Interviewer: The target is UPF0223 protein LMHCC_1569 from Listeria monocytogenes serotype 4a: MEYSYPLNPDWTTEEMTIVVQFLEAIERAYEKGIDTQELKDKYRAFKHVVPAKGEEKRIGIDFEKASGYSAYKVMQLVKNATTSKIKMQP

The starting antibody Fv, numbered sequentially along each chain, is: VH: QVQLVQSGAEVKKPGASVKVSCKGSGYFSKHLAIHWVRQAPGQRLEWIGEIPLSDGKTKYNQKFKGRVTLTVDISASTAYMELSSLRSEDTAVYYCARSLSDTLFLRRFTIWGQGTLVTVSS VL: DVVMTQSPLSLPVTPGEPASISCRSSQSLQSKKNLNGLNWYLQKPGQSPQLLIYGAFIRKSGVPDRFSGSGSGTDFTLKISRVEAEDVGVYYCMQAYQTPYTFGQGTKVEIK

Predicted complex (target, then binder):
């Protein structure tokens, strides 16, 4: 069986929820846009579960392979944000 | 924002066909799939099938195999469901819904059309 | 096909009271530890279904935290800690484990 989210089966249900909600926030940034502060908060929570930069990059690459959505590009836009809302171009 | 807008209600006679359209107001990504679900009066929701936008390789609920055809016109951001050889028990509200095509165990229908009532009566 | 069975089928509640809905599948929906292909939808009167919970326990963005999902394998529960008037409608579980995706019978939640 295949699954599309790059999930670690050893995460607790709370940790899984945090990671999936961050990935959902990335989806929202592409689809309808997301509040900049909400995205920052979701990313902060995600970093507590996935503090290592290498693992963060692997999750982002695997998610982009599966979804077409780049967490990296979204977070780069957050760094340069001058608006209250993040909306990615297709 | 992404919305799915369906064609209007249809009244058909037994033996006829119906084609329901489902137009996305936003971008139709190759990573999406369009699903069709129906609800007969007083009945549970029933999944009809899916069409992934990446390759168009449909999956059908075997109950409808041979009578249903799912298609997509990517340039028009519109999905279609055609149901043939209609019977009175096909009277239902037909919904289109959207998922990411590769979220196998987190597959979920995050956006639904408003529904299209198809009535089959003689 | 995977058969989904909900109980109760009718659930009259007083606003502010908790509600609990059970969903049982005819086979396990678990693919990996903590991964279950189970969704909860609410269909409010006259509306299309809307997603509440996926992966058995993950709230969709924008869904109030009074909604929670739990369970694994074949037994799943949706809880509403304090029912509000806007929560009336029919709740459906759906297995997303294998095609054809299948729904439970629905649980009608209504204010008494």
């Amino acid at each position: 069986m295949e699954y599309s989210y790059p999930l670690n089966p050893d995460w607790t249900t709370e940790e899984m929820t945090i990671v999936v909600q961050f990935l959902e926030a990335i989806e929202r940034a592409y689809e309808k846009g997301i509040d900049t502060q909400e995205l920052k908060d979701k990313y902060r929570a995600f970093k507590h579960v996935v503090p290592a930069k290498g693992e963060e990059k692997r999750i982002g690459i695997d998610f982009e392979k599966a979804s077409g959505y780049s967490a990296y590009k979204v977070m780069q836009l957050v760094k340069n944000a001058t608006t209250s809302k993040i909306k990615m171009q297709p | 924002q992404v919305q799915l807008v369906q064609s209007g209600a249809e009244v058909k006679k037994p033996g006829a066909s119906v084609k329901v359209s489902c137009k996305g107001s936003g971008y139709f990504s190759k990573h999406l799939a369009i699903h069709w679900v129906r609800q007969a009066p007083g009945q549970r929701l029933e999944w009809i099938g899916e069409i992934p936008l990446s390759d168009g390789k449909t999956k059908y609920n075997q109950k409808f195999k041979g009578r249903v055809t799912l298609t997509v016109d990517i340039s028009a951001s519109t999905a279609y469901m055609e149901l043939s050889s209609l019977r009175s028990e096909d009277t239902a509200v037909y919904y289109c819904a959207r998922s990411l095509s590769d979220t196998l165990f987190l597959r979920r229908f995050t956006i639904w059309g408003q529904g299209t009532l198809v009535t089959v009566s003689s | 096909d995977v058969v989904m069975t909900q109980s109760p089928l009718s659930l009259p509640v007083t606003p502010g009271e908790p509600a609990s809905i059970s969903c049982r599948s005819s086979q396990s929906l678990q693919s990996k530890k903590n991964l279950n292909g189970l969704n909860w939808y609410l269909q409010k009167p006259g509306q299309s279904p809307q997603l509440l919970i996926y992966g058995a326990f993950i709230r969709k963005s924008g869904v109030p935290d009074r909604f929670s999902g739990s369970g694994s394998g074949t037994d799943f529960t949706l809880k509403i800690s304090r029912v509000e008037a806007e929560d009336v409608g029919v709740y459906y579980c759906m297995q997303a484990y294998q095609t054809p995706y299948t729904f439970g019978q629905g649980t009608k939640v209504e204010i008494k």

Designer: All structures and binding outcomes here are computed, not measured.

Interviewer: What happens with glutamine in place of heavy His31, tryptophan in place of heavy Arg108 and glutamate in place of light Ser61?

Designer: The histidine touches target Ser67 and Gly68, the arginine salt-bridges target Glu27, and the serine hydrogen-bonds to target Glu24 and Arg28. Predicted affinity decreases. No reliable pose emerges, though losing the salt bridge may contribute.

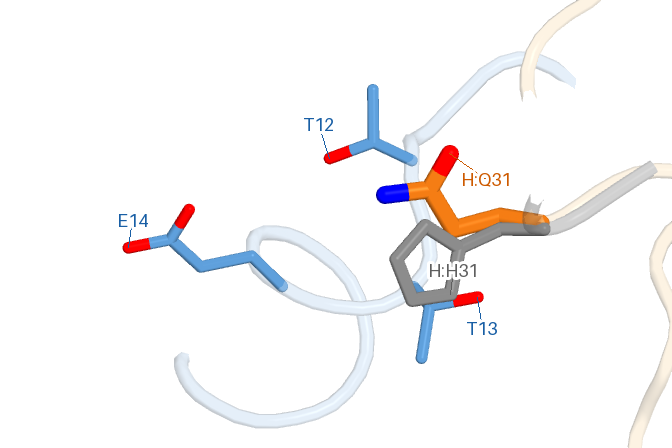
Glutamine (orange) in place of heavy His31 (gray), with the old binder overlaid on the new pose and target Thr12, Thr13 and Glu14 in blue. Dashes in these pictures mark polar contacts in a single prediction; the text follows the consensus of the predictions, so the two can differ.

Interviewer: And serine in place of both heavy Thr103 and light Lys32, with leucine in place of light Asn34?

Designer: The originals contact target Ser4 and Tyr5, Tyr3, and Trp11 and Thr13, respectively. Predicted binding is probably reduced, with no dependable structure to explain why.

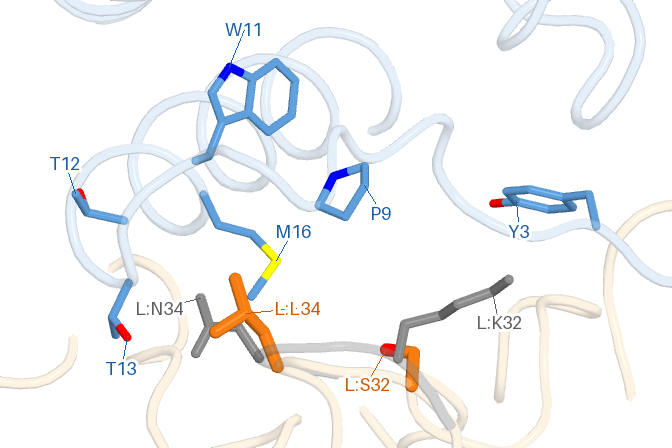
The light Leu34 and Ser32 edits, with target Tyr3, Trp11 and Thr13.

Interviewer: What about leucine, methionine and histidine in place of light Lys32, Ile58 and Ser61?

Designer: Those touch target Tyr3, Val20, and Glu24 and Arg28, respectively. This variant is predicted to bind more tightly and becomes the working design. Light Leu32 meets target Leu7 and Pro9, light Met58 adds target Met16, and light His61 keeps target Arg28. Extra nonpolar contact may help.

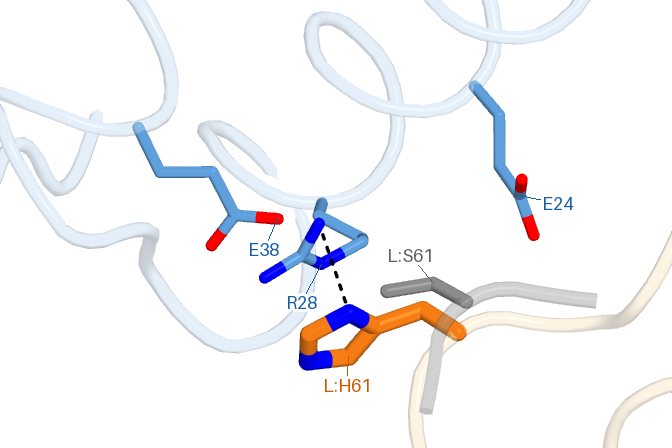
Histidine in place of light Ser61, with target Glu24 and Arg28.

Interviewer: Leucine in place of heavy Ser101 and light His61, plus threonine in place of light Tyr54?

Designer: The serine has no steady partner, the histidine contacts target Arg28, and the tyrosine covers target Val20 and hydrogen-bonds to Glu24. Predicted affinity decreases sharply. The pose is uncertain, but lost hydrogen bonds are a plausible cause.

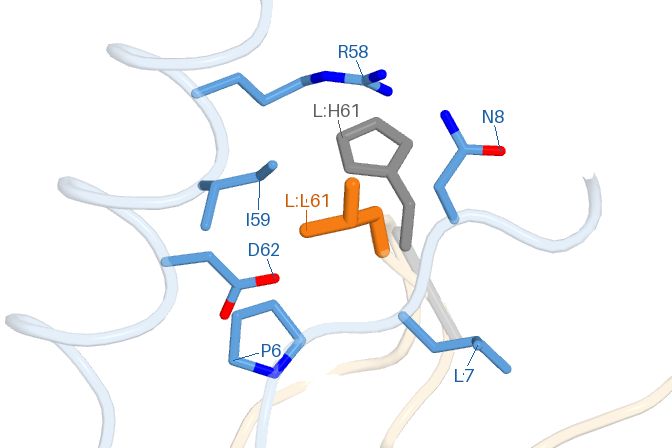
The light Leu61 edit, with the old binder overlaid on the new pose and target Leu7, Arg58 and Asp62.

Interviewer: How about phenylalanine, lysine and isoleucine in place of heavy Leu100, heavy Phe105 and light Met58?

Designer: Heavy Leu100 lies against target Glu27, Ser67 and Tyr69, heavy Phe105 against target Leu7, and light Met58 against target Met16 and Val20. Predicted binding is unchanged, so the working design stays. The new ring keeps the leucine's partners, the lysine finds none, and the isoleucine touches target Thr17 and Val20.

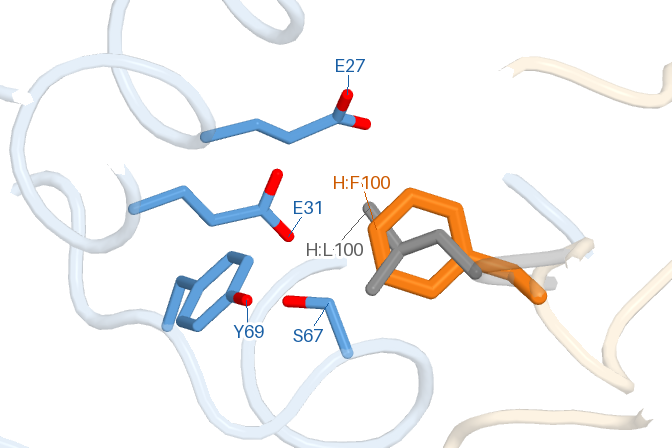
Phenylalanine in place of heavy Leu100, with target Glu27, Ser67 and Tyr69.

Interviewer: Suppose heavy Phe100 and light Ile58 come instead with isoleucine in place of heavy Thr103?

Designer: That threonine rests on target Tyr5. Predicted affinity increases, and all three edits carry forward. Heavy Ile103 may suit the same aromatic ring better, but this variant also retains heavy Phe105, so the credit is uncertain.

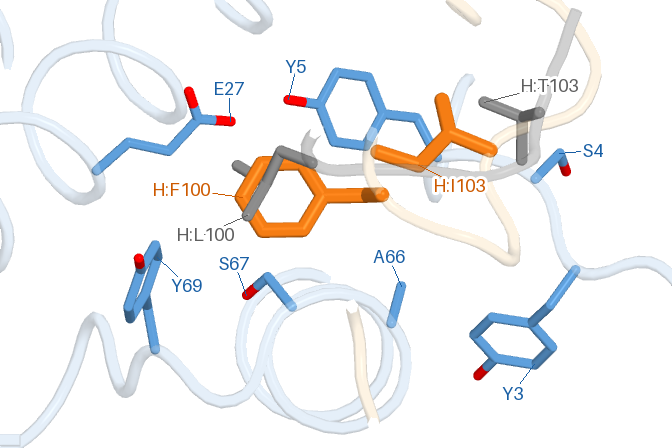
The heavy Phe100 and Ile103 edits, with target Tyr5, Ser67 and Tyr69.

Interviewer: Phenylalanine in place of heavy Leu106, and valine in place of light Ser31?

Designer: The leucine touches target Tyr5, Leu7 and Val20; the serine has no consistent contact. Predicted binding is improved, and both edits are kept. The ring only grazes target Val20 and the valine lacks a partner, so contacts don't explain the gain.

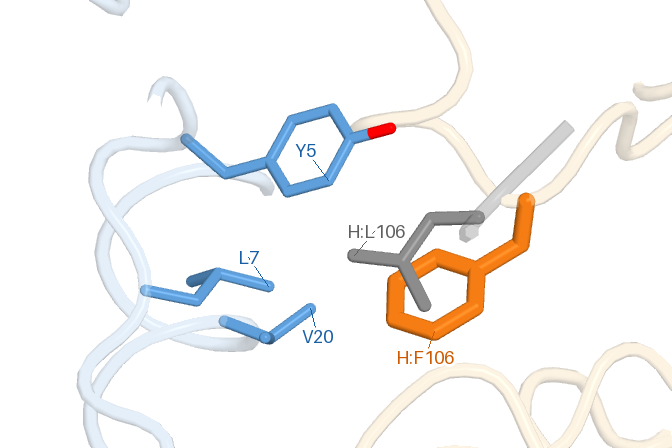
Phenylalanine in place of heavy Leu106, with target Tyr5, Leu7 and Val20.

Interviewer: What if leucine returns in place of heavy Phe106, with serine in place of heavy Lys57 and arginine in place of light Gln30?

Designer: Of the outgoing residues, only the phenylalanine brushes the target, at Val20. Predicted affinity holds level, and nothing is kept. None of the replacements engages the target steadily.

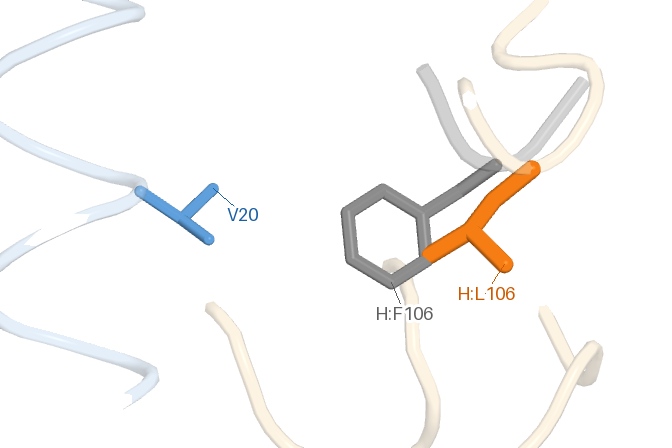
Leucine in place of heavy Phe106, with target Val20.

Interviewer: And asparagine, leucine and tyrosine in place of heavy Arg108, light Asn34 and light Arg59?

Designer: Heavy Arg108 pairs with target Glu27, light Asn34 hydrogen-bonds to target Trp11's backbone, and light Arg59's backbone bonds to target Gln21. The variant is predicted to bind far more weakly. No trustworthy pose results, but both variants lacking heavy Arg108 fare worse, suggesting its charge matters.

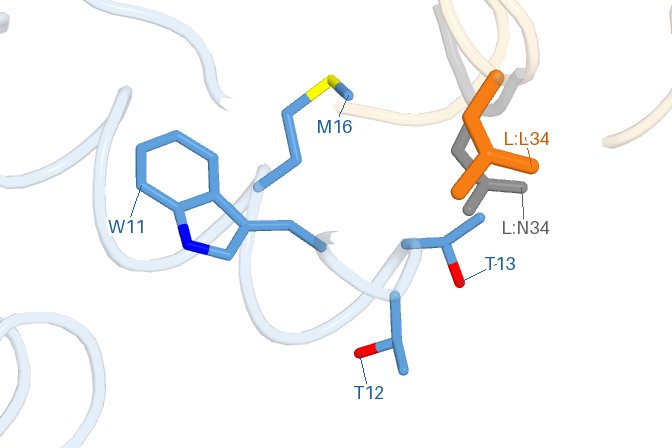
Leucine in place of light Asn34, with target Trp11 and Thr13.

Interviewer: Phenylalanine and serine in place of light Lys60 and His61?

Designer: The lysine skims target Glu24, while the histidine bonds to target Glu24 and Arg28. Predicted binding is unchanged, and neither edit is adopted. The ring leans on target Glu24 and the serine trades the Arg28 hydrogen bond for another to Glu24, perhaps an even exchange.

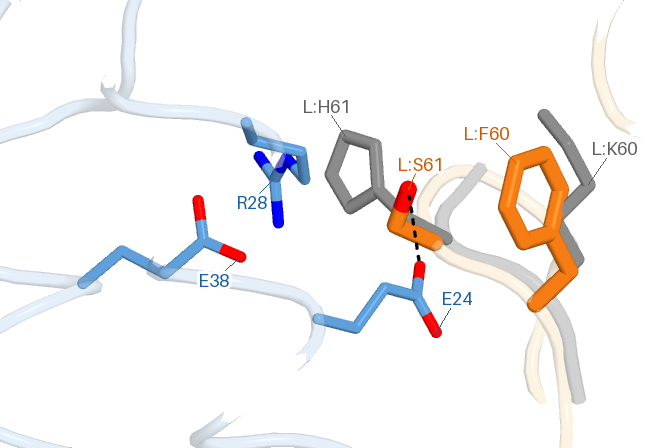
The light Phe60 and Ser61 edits, with target Glu24 and Arg28.

Interviewer: What about that pair plus methionine in place of light Leu32?

Designer: The leucine now touches only target Pro9. Predicted affinity increases, and all three enter the working design. Since the pair alone is neutral, the methionine makes the difference, possibly because its flexible chain reaches both target Leu7 and Pro9.

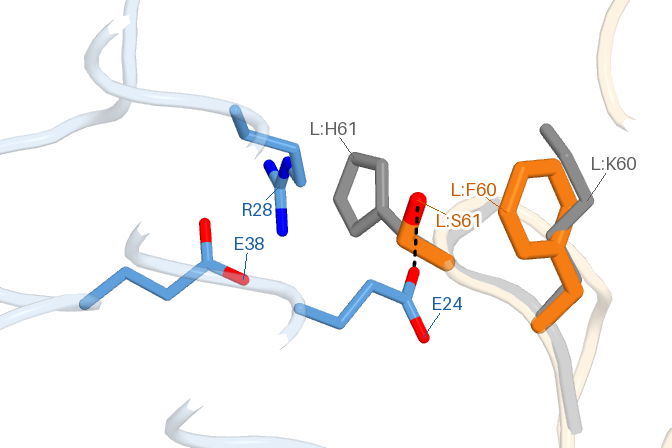
The light Phe60 and Ser61 edits, with target Glu24, Arg28 and Glu38.

Interviewer: Glutamine in place of heavy His31 and Phe100, with valine in place of heavy Leu104?

Designer: The histidine hydrogen-bonds to the target backbone at Lys65 and Ser67, the phenylalanine meets target Ser67 and Tyr69, and the leucine touches target Phe63. Predicted binding is greatly reduced. Heavy Gln31 loses those bonds and heavy Val104 shifts to target Tyr3. New hydrogen bonds from heavy Gln100 to target Glu27 and Tyr69 apparently cannot compensate.

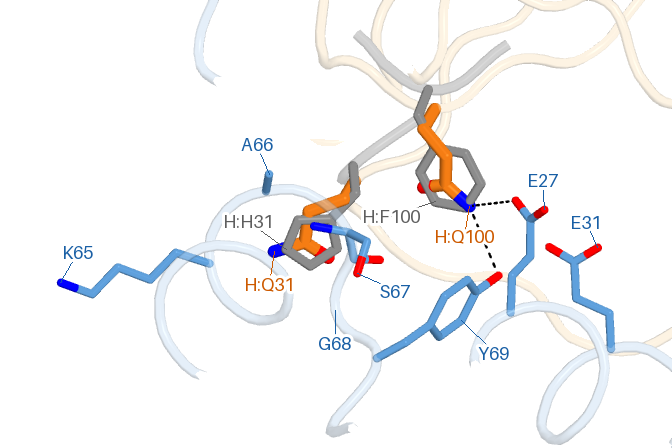
The heavy Gln31 and Gln100 edits, with target Glu27, Lys65, Ser67 and Tyr69.

Interviewer: How do phenylalanine in place of heavy Leu104 and valine in place of light Asn34 fare?

Designer: The leucine contacts target Phe63, the asparagine target Trp11 and Thr13. Predicted affinity is about the same, so neither is kept. The ring adds target Pro6, Leu7 and Leu23, while valine gives up the bond to target Trp11; these effects may cancel.

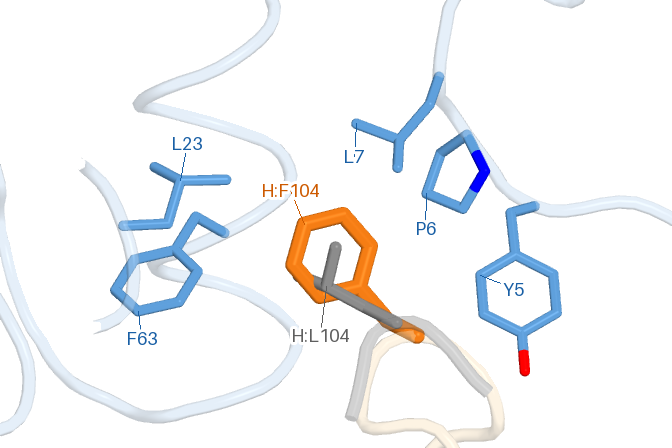
Phenylalanine in place of heavy Leu104, with target Pro6, Leu7, Leu23 and Phe63.

Interviewer: Valine, phenylalanine and histidine in place of heavy Tyr27, heavy Ile103 and light Ile58?

Designer: These sit against target Tyr69, Tyr3 and Tyr5, and Thr17 and Val20, respectively. Predicted affinity decreases steeply. The valine loses contact, the histidine keeps the same neighbours, and the phenylalanine spreads across target Tyr3 through Pro6. Lost aromatic packing, or polarity beside target Val20, may outweigh that spread.

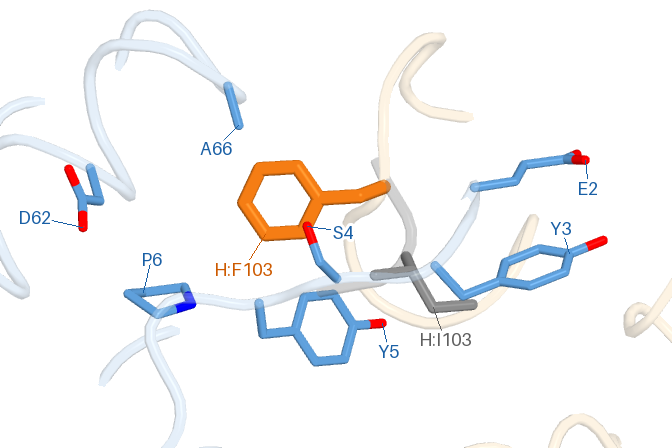
Phenylalanine in place of heavy Ile103, with target Tyr3, Tyr5 and Pro6.

Interviewer: And lysine, glutamine and alanine in place of heavy Ile103, light Met32 and light Phe60?

Designer: In order, the existing residues touch target Tyr3 and Tyr5, Leu7 and Pro9, and Glu24. Predicted binding is unchanged, and the working design stands. The lysine's backbone bonds to target Tyr5 and the glutamine to target Tyr3 and Leu7, perhaps offsetting lost packing, as alanine scarcely reaches target Glu24.

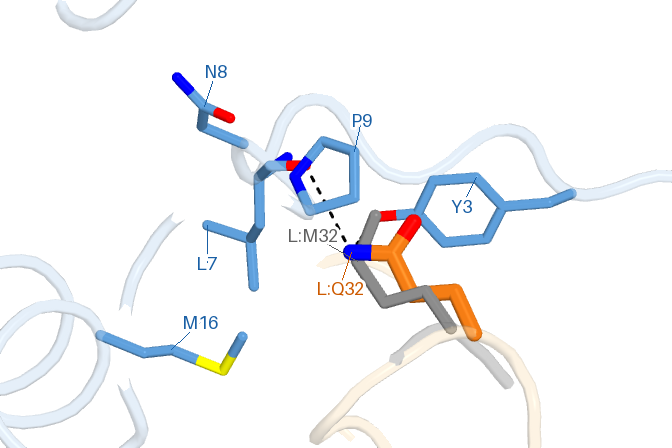
Glutamine in place of light Met32, with target Tyr3, Leu7 and Pro9.

Interviewer: Which design ranks best overall?

Designer: The one with heavy Phe100, Ile103 and Phe106 and light Val31, Met32 and Phe60, predicted to bind far more tightly than the start: VH: QVQLVQSGAEVKKPGASVKVSCKGSGYFSKHLAIHWVRQAPGQRLEWIGEIPLSDGKTKYNQKFKGRVTLTVDISASTAYMELSSLRSEDTAVYYCARSFSDILFFRRFTIWGQGTLVTVSS VL: DVVMTQSPLSLPVTPGEPASISCRSSQSLQVMKNLNGLNWYLQKPGQSPQLLIYGAFIRFSGVPDRFSGSGSGTDFTLKISRVEAEDVGVYYCMQAYQTPYTFGQGTKVEIK

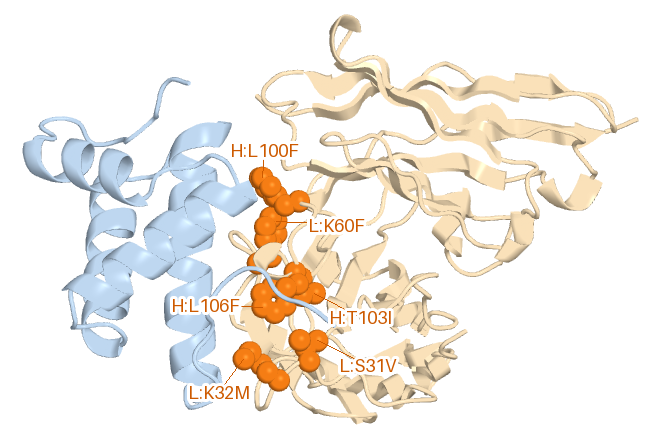
The final complex, with the target pale blue, the binder pale orange and side chains differing from the start as orange spheres.

Interviewer: What does this target want from a binder?

Designer: The predictions favor a largely nonpolar heavy CDR3 loop: Phe100 against target Tyr69, Ile103 against target Tyr3 and Tyr5, and Leu104 and Phe105 against target Phe63. They also favor light Met32 beside target Leu7 and Pro9, and light Tyr54 and Ile58 over target Val20.

Polar anchors surround that packing. Heavy Arg98 and Arg108 pair with target Glu31 and Glu27, heavy His31 and light Asn34 bond to the target backbone, and light Ser61 bonds to target Glu24.

Although the evidence comes from grouped edits, the predictions discourage replacing heavy Tyr27, His31 or Arg108, or light Tyr54. Extra contacts alone do not ensure higher predicted affinity.